# Changing the loops of a nanobody against RelE

The starting design is a 120-residue nanobody for which modelling finds no reliable position on its target, the addiction module toxin RelE from Candidatus Nomurabacteria. All structures here are predictions, and the verdicts on binding come from scoring those predicted interfaces, not from measurement.

Target sequence, possibly one domain of the protein: MLECKNMEIETVNKNIDDFLKNLEPTTNARTLRIIDFLSNYNYKLGLPYSRSLHDGLFELRIIGKKQVRIIYCFYNNKIYLLHGFVKKQNKIPKKDIDLAIERKNLLI

Starting design: EVQLVESGGGLVQPGGSLRLSCAASGFTFSDAMMAWFRQAPGKEREFVAESLMEDVAFYGASVVGRFTMSRDDSKNTVYLQMNSLRAEDTAVYYCAAATWDDNDNGYQYWGQGTLVTVSS

Folding the sequences together gives this model.
């Protein structure tokens, strides 16, 4: 009981897997490290790397050459990465939010 | 007004050590991502380190294992302990801060920098 257990991270489908794989190498490495922190801190991960949205969704922010965003949720004691995109505007586009909601609903 | 003030730069021999400090004001320090960057003459600014929380940091490949970043939220200060310094570490070192707001497009605030010269 001296070791904290990481919460398991899953991608909801191949689309998010491909998004991660297609990131340029430096951005990919940074993104994977922030995902590892999410696994370790789970619900405790907050500003400046994560914030709560609505409908049980959370936004993970990866600062770097590109402004990567990953929308995720918690379900069945796991973390599901729902949707990843490169942010080009100040707010998350409605289409990206709607896609994340759709993918979350497929988990039930 | 946001202010970031670096200190601790100077001349050091290869293999030596230096500790940089960055005092911050004008924002909620505990909610900010803090980082160190550096820029050598004629080169682009390079990521050095960033801190998520006390005792948790990321490092650039060129400095991992030699540099340690820390933060003290009670003093609104971040530190960069630089060990095993090399000539290629010569650069102006910048402290940077990112706060989360609706317009968060990376690190918004930057210090003026402190010069580190590694030379025999």
């Amino acid at each position: 009981m001296l070791e904290c257990k990481n919460m398991e991270i899953e991608t909801v489908n191949k689309n998010i897997d491909d998004f991660l794989k297609n990131l340029e190498p430096t951005t990919n490495a940074r993104t994977l490290r922030i995902i590892d922190f999410l696994s370790n801190y789970n619900y405790k991960l907050g500003l400046p790397y994560s914030r709560s949205l609505h409908d049980g969704l959370f936004e993970l922010r990866i600062i770097g050459k590109k402004q990567v965003r990953i929308i995720y949720c918690f379900y069945n004691n796991k973390i599901y990465l729902l949707h990843g995109f490169v942010k080009k505007q100040n707010k998350i586009p409605k289409k990206d939010i709607d896609l994340a909601i759709e993918r979350k609903n497929l988990l039930i | 007004e946001v202010q970031l003030v670096e200190s601790g730069g100077g001349l050091v021999q290869p293999g030596g050590s230096l500790r940089l400090s960055c005092a911050a004001s004008g924002f909620t320090f505990s909610d900010a991502m803090m980082a160190w960057f550096r820029q050598a003459p004629g080169k682009e600014r390079e990521f050095v380190a960033e801190s998520l929380m006390e005792d948790v940091a990321f490092y650039g490949a060129s400095v991992v294992g030699r540099f340690t970043m820390s933060r003290d939220d009670s003093k609104n200060t971040v530190y960069l302990q630089m060990n095993s310094l090399r000539a290629e570490d010569t650069a102006v070192y910048y402290c940077a801060a990112a706060t989360w707001d609706d317009n968060d497009n990376g690190y918004q605030y930057w210090g003026q920098g402190t010069l580190v010269t590694v030379s025999s």

Residues are numbered sequentially along each chain, not by an antibody scheme. CDR1, CDR2 and CDR3 are the nanobody's binding loops.

## N105H + Y107T

The variant N105H + Y107T is level with the starting design by the score. In CDR3, an amide becomes an imidazole and a large aromatic side chain becomes a small polar one. Neither design settles into a reliable position, so there are no contacts to compare. The starting design stays.

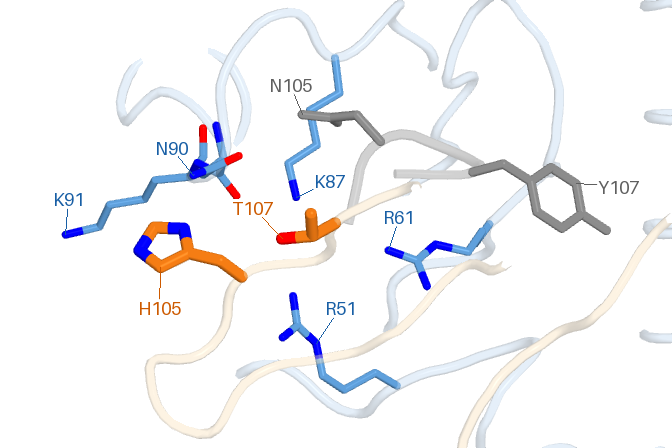
N105H + Y107T near target R51, R61, K87, N90 and K91, with the old binder laid onto the new pose, old side chains gray, new ones orange and target residues blue. The close-ups each come from a single predicted structure, whose polar contacts are dashed; the text follows the consensus of the predictions, so the two can differ.

## L52G + F58W

By the score, L52G + F58W is far superior to the starting design. The nanobody now takes up a defined position. In CDR2, the backbone of G52 forms a hydrogen bond to target Y49, which lies in a loop, while W58 rests against R33 on a target helix.

Removing the leucine side chain may let the backbone approach the target, and tryptophan offers a broad face for an arginine to lie against. Since the changes arrive together, neither can take the credit alone. Both are carried forward in what is now the best design so far.

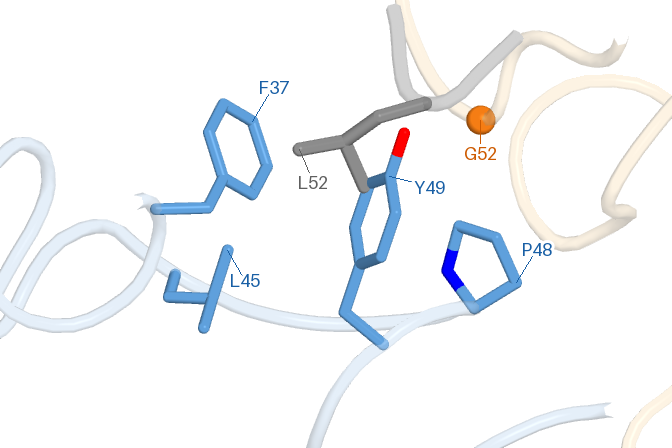
L52G beside target F37, L45, P48 and Y49.

## Y107A

Y107A is far inferior by the score to the best design so far. The CDR3 tyrosine lies against target I63, whereas alanine only grazes R61, Q67 and N90, and the whole nanobody shifts. Binder W100 gains a hydrogen bond to the backbone of target P48, but CDR2 loses three interactions: the salt bridge from E50 to target R30, and the packing of M53 on target Y41 and V56 on target F37.

The ring apparently helps hold this arrangement in place, so its removal is felt in another loop. Y107 stays.

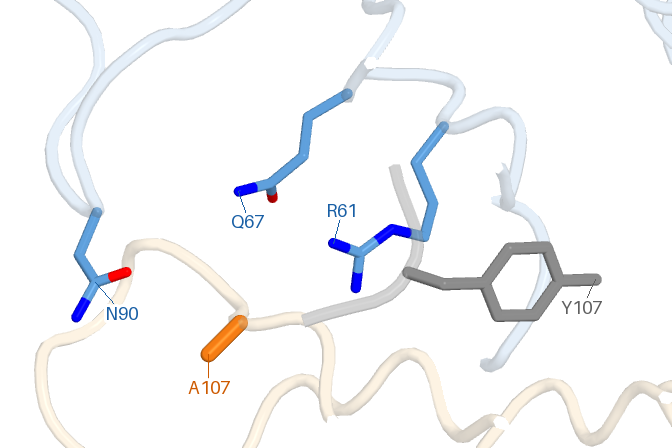
Y107A near target R61, Q67 and N90, with the old binder laid onto the new pose.

## A98N + D102G

The CDR3 pair A98N + D102G proves inferior by the score. Where A98 only brushes target R61 and I63, asparagine hydrogen-bonds to the first and packs against the second. Binder W58 also gains contact with target A29.

However, G102 keeps neither the aspartate's salt bridge to target R51 nor its backbone hydrogen bond to K87, and binder T99 loses its backbone hydrogen bond to target R61. The gains seem not to cover the losses, though the cost cannot be pinned on either change. Neither is kept.

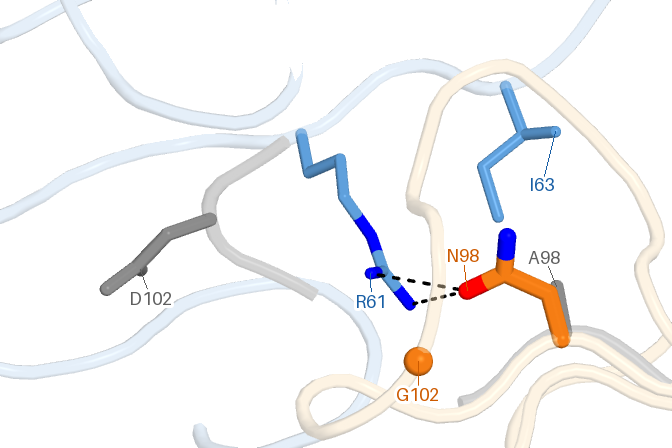
A98N + D102G near target R61 and I63, with the old binder laid onto the new pose.

## G52S

With G52S, the design is far inferior by the score. The model no longer places the nanobody with confidence, so the backbone hydrogen bond from G52 to target Y49 has no dependable counterpart. Even a small side chain may disturb this close approach, or CDR2 may need a backbone shape that glycine adopts most easily. G52 remains.

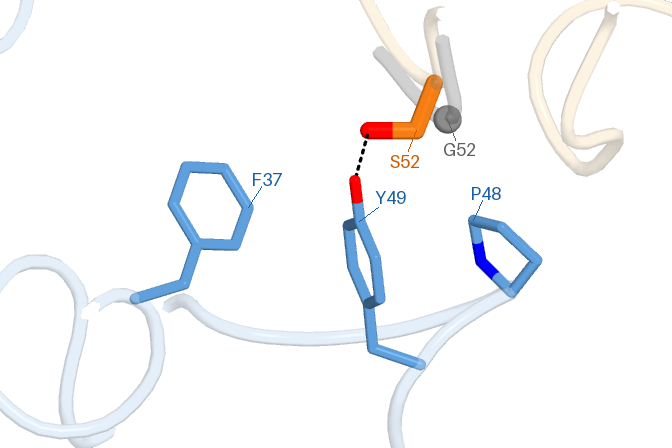
G52S beside target F37, P48 and Y49.

## N103L + N105R

The score ranks N103L + N105R as inferior to the best design so far. In CDR3, N103 lies against target N90 and N105 against target Q67. Leucine retains only a glancing contact with N90, arginine finds no lasting partner, and binder D102 loses its backbone hydrogen bond to target K87.

This part of the target is polar and rich in positive charge, plausibly a poor setting for a hydrophobic residue paired with another cation. Both asparagines stay.

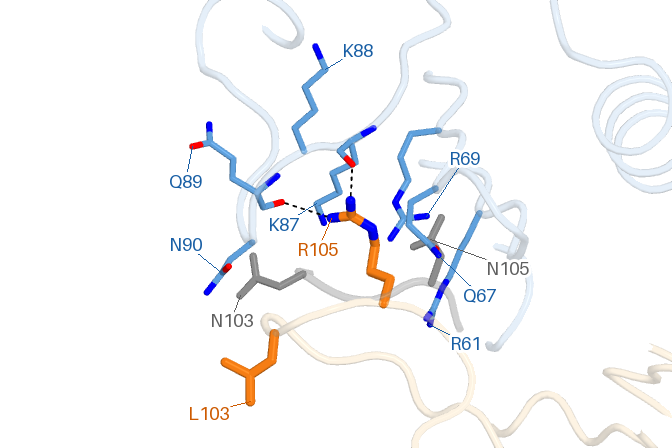
N103L + N105R near target R61, Q67, R69, K87, K88, Q89 and N90.

## S30A + G52S

S30A + G52S comes out far inferior by the score. In CDR1, alanine gives up the serine's faint contact with target L47. This time the complex has a defined arrangement, in which S52 packs against target P48 and Y49 and hydrogen-bonds to Y49.

Elsewhere, binder M33 loses target I63, M53 loses target Y49, and D102 loses its backbone hydrogen bond to target K87. Serine may be making its own contacts at its neighbours' expense, which would agree with its poor result alone. The pair is dropped.

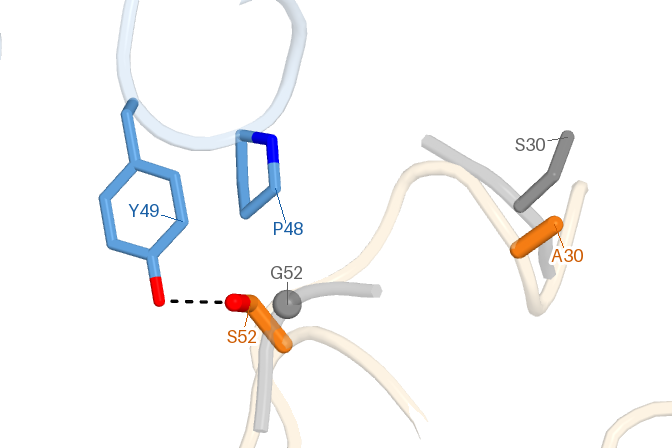
S30A + G52S near target P48 and Y49.

## E50V

The single change E50V is far inferior by the score. The CDR2 glutamate forms a salt bridge with R30 on the target helix. Valine is shorter and uncharged, and with it the nanobody has no reliable placement. This suggests that the charge pair anchors the interface. E50 is retained.

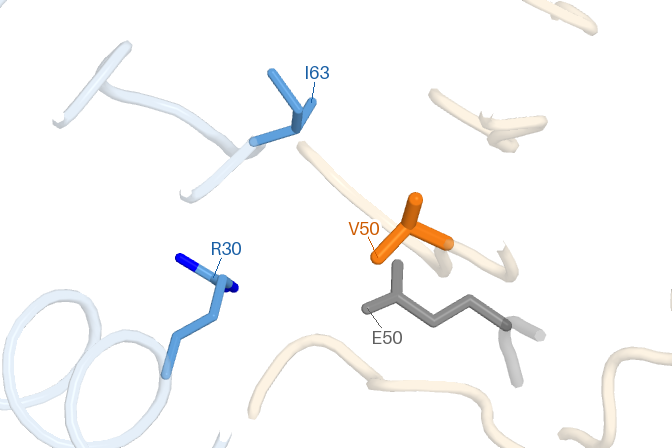
E50V near target R30 and I63.

## T99P + D104E

By the score, T99P + D104E is far inferior to the best design so far. Before these CDR3 changes, the backbone of T99 hydrogen-bonds to R61 on a target strand, and D104 just reaches the same arginine. Afterwards no dependable complex emerges.

Proline restricts the backbone and lacks an amide hydrogen, so it may distort the loop. Glutamate keeps the charge but lengthens the side chain, and could also contribute. Neither is adopted.

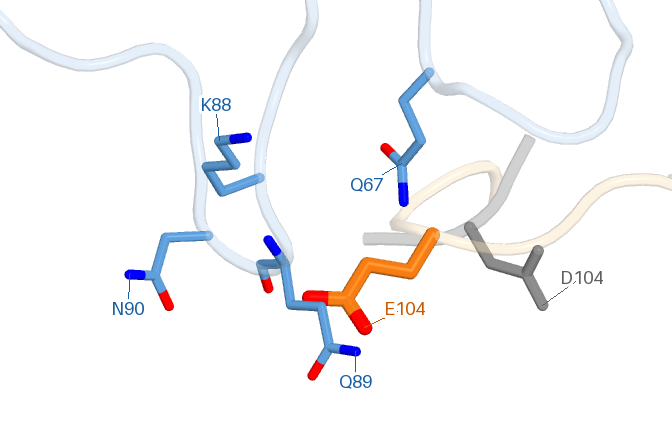
D104E near target Q67, K88, Q89 and N90, with the variant laid onto the earlier design's pose.

## S30F + N103K

S30F + N103K is about equal by the score to the best design so far. In CDR1, phenylalanine finds no steady partner in place of the serine's light touch on target L47. In CDR3, lysine only skims target N90, against which asparagine packs. Binder W100 gains packing on target Y49, perhaps offsetting these small losses. Both positions seem fairly tolerant, but the pair is not carried forward.

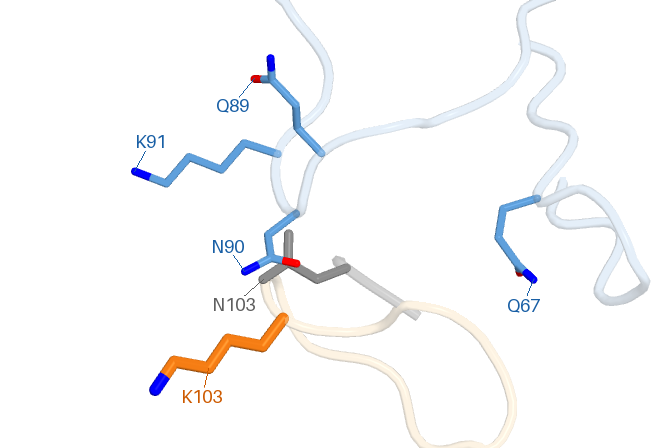
N103K near target Q67, Q89, N90 and K91.

## D31V + D102Q

The score barely separates D31V + D102Q from the best design so far. In CDR1, valine packs against target L47 just as aspartate does. In CDR3, Q102 gives up the salt bridge to target R51 and the backbone hydrogen bond to K87, and merely brushes N90.

Binder W58 gains contact with target A29. Binder D104 gains a backbone hydrogen bond to target R69 but comes close to the like charge of E59. The D102 salt bridge thus appears dispensable, at least in this setting, in contrast to that of E50. The best design so far is unchanged.

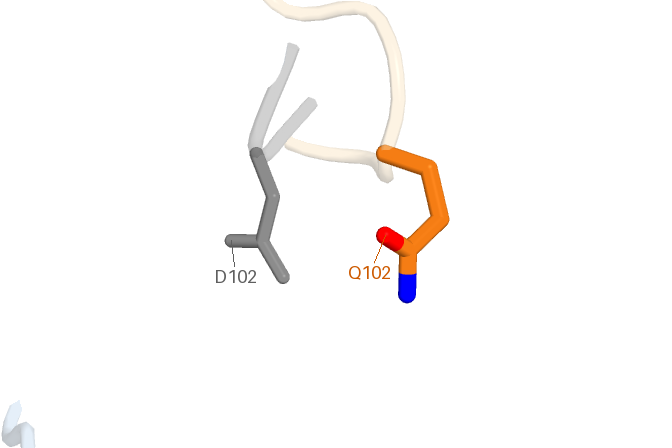
D102Q, with the old binder laid onto the new pose and no target residue close enough to be drawn.

## E50D + G52R

The CDR2 variant E50D + G52R is far inferior by the score. It alters both the salt bridge to target R30 and the residue whose backbone bonds to target Y49, and its position becomes uncertain. Aspartate keeps the charge but may fall short of R30, while arginine adds bulk where even serine fares poorly. Either could be responsible, and both are discarded.

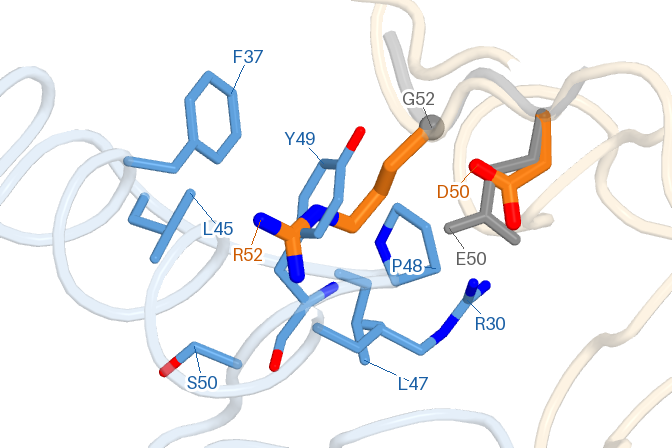
E50D + G52R near target R30, F37, L45, L47, P48, Y49 and S50, with the variant laid onto the earlier design's pose.

## G52K

G52K yields a design far inferior by the score. The placement that includes the backbone hydrogen bond to target Y49 gives way to no convincing alternative. With serine, arginine and lysine all faring badly, the simplest inference is that position 52 does best with no side chain. Glycine stays.

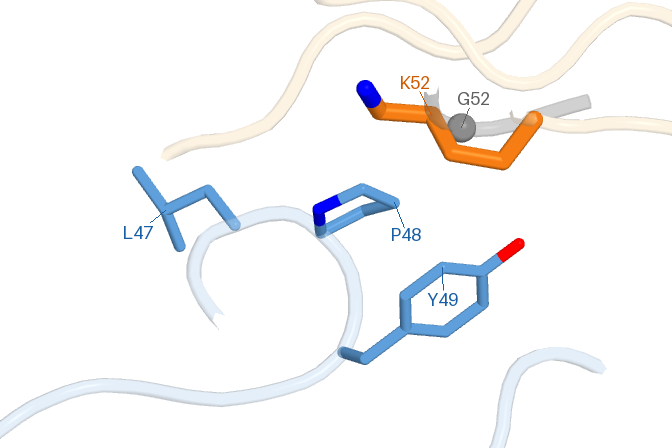
G52K beside target L47, P48 and Y49.

## S30R + E50K

Against the best design so far, S30R + E50K is far inferior by the score. The model cannot position this variant reliably. Binder S30 has only a marginal contact with target L47 to lose, whereas E50K puts a positive charge where a negative one pairs with target R30. Given the result for E50V, the charge reversal is the likelier cause. Neither change is kept.

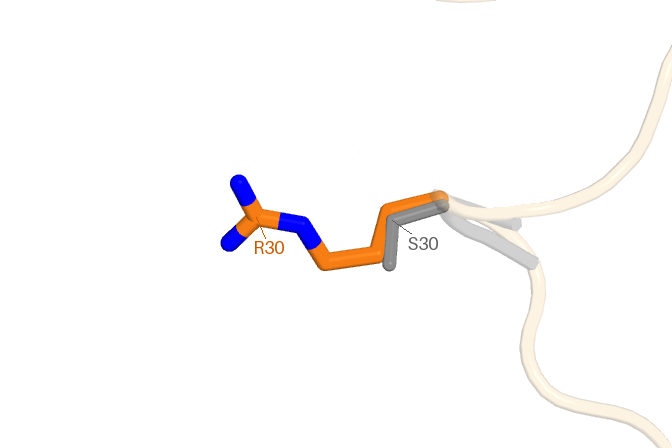
S30R in the binder, with the variant laid onto the earlier design's pose and no target residue close enough to be drawn.

## E50G + W58I

E50G + W58I is far inferior as judged by the score. Both CDR2 residues face the target helix, with E50 paired to R30 and W58 lying against R33. Without the carboxylate and the ring, no trustworthy arrangement remains. Because losing E50 alone is already so costly, this variant says little about isoleucine at 58. E50 and W58 stay.

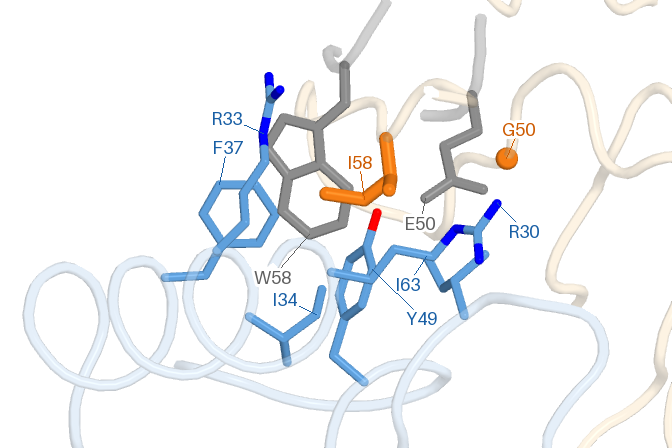
E50G + W58I near target R30, R33, I34, F37, Y49 and I63.

## M53Y

M53Y is superior by the score to the best design so far. In CDR2, methionine contacts target Y41 and Y49. Tyrosine keeps both, adds F37, L45 and P48, and hydrogen-bonds to the backbone of target G46. Binder W100 also gains packing on target Y49, although D102 loses its backbone hydrogen bond to target K87.

The aromatic and aliphatic residues where the target helix meets the loop seem to suit a rigid ring with a polar tip. M53Y is carried forward.

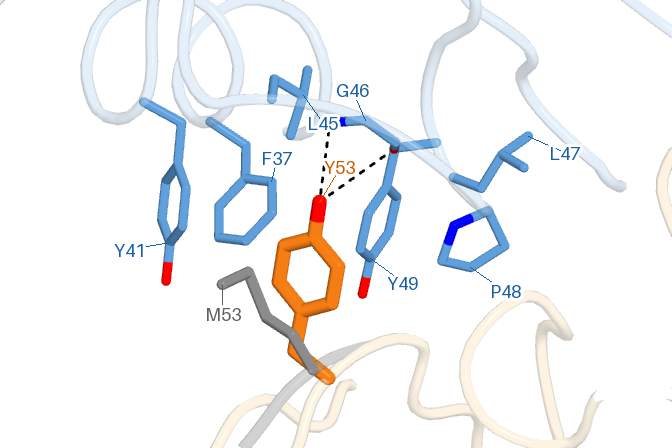
M53Y among target F37, Y41, L45, G46, L47, P48 and Y49.

## Y53F

By the score, Y53F is inferior to the best design so far, which now carries Y53. Phenylalanine packs against the same target residues, F37, Y41, L45, P48 and Y49, but cannot hydrogen-bond to the backbone of G46. The two side chains differ only by a hydroxyl, so the comparison points to that bond as a contributor to predicted binding. Tyrosine is retained.

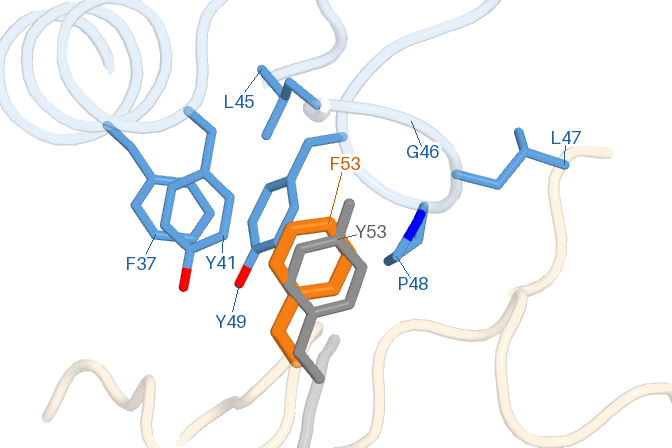
Y53F among target F37, Y41, L45, G46, L47, P48 and Y49.

## The best design overall

The best design carries L52G + M53Y + F58W. It is far superior to the start by the score, and its interface is predicted with moderate confidence.

Final sequence: EVQLVESGGGLVQPGGSLRLSCAASGFTFSDAMMAWFRQAPGKEREFVAESGYEDVAWYGASVVGRFTMSRDDSKNTVYLQMNSLRAEDTAVYYCAAATWDDNDNGYQYWGQGTLVTVSS

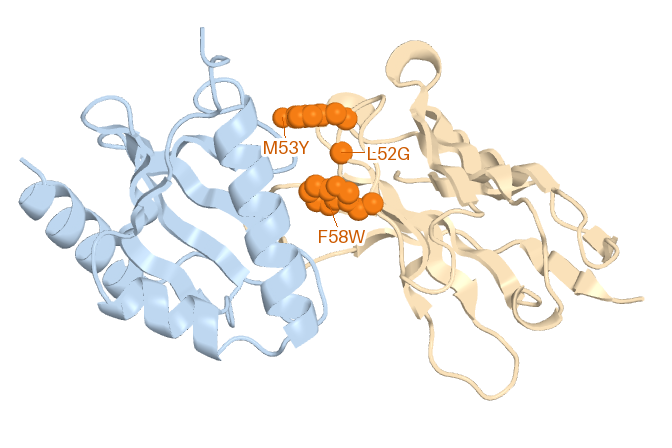
The whole final complex, with the target pale blue, the binder pale orange and the side chains that differ from the start as orange spheres.

## What this target wants from a binder

The predictions favor a CDR2 fitted closely to the target's helix and the loop after it. That means glutamate at binder position 50 to pair with target R30, glycine at 52 for a backbone hydrogen bond to Y49, and tyrosine at 53 to pack between helix and loop while bonding to the backbone of G46. Binder W58 covers target R33, I34, F37 and Y49, and V56 adds to the packing on F37, though neither is tested alone.

In CDR3, the predictions favor keeping the ring of Y107 against target I63. The final model also has binder W100 spread over target L47 to R51, E59 and R61, the T99 backbone bonded to target R61, D104 in salt bridges with target R61 and R69, and N103 hydrogen-bonded to target N90. In CDR1, M33 packs against target P48, Y49 and I63. Binder positions 30, 31, 102 and 103 appear to tolerate some substitutions.

The predictions argue against adding a side chain at 52, replacing the glutamate at 50, removing the hydroxyl at 53 or cutting Y107 back to alanine. On the weaker evidence of paired changes, they also discourage proline at 99 and leucine at 103 combined with arginine at 105.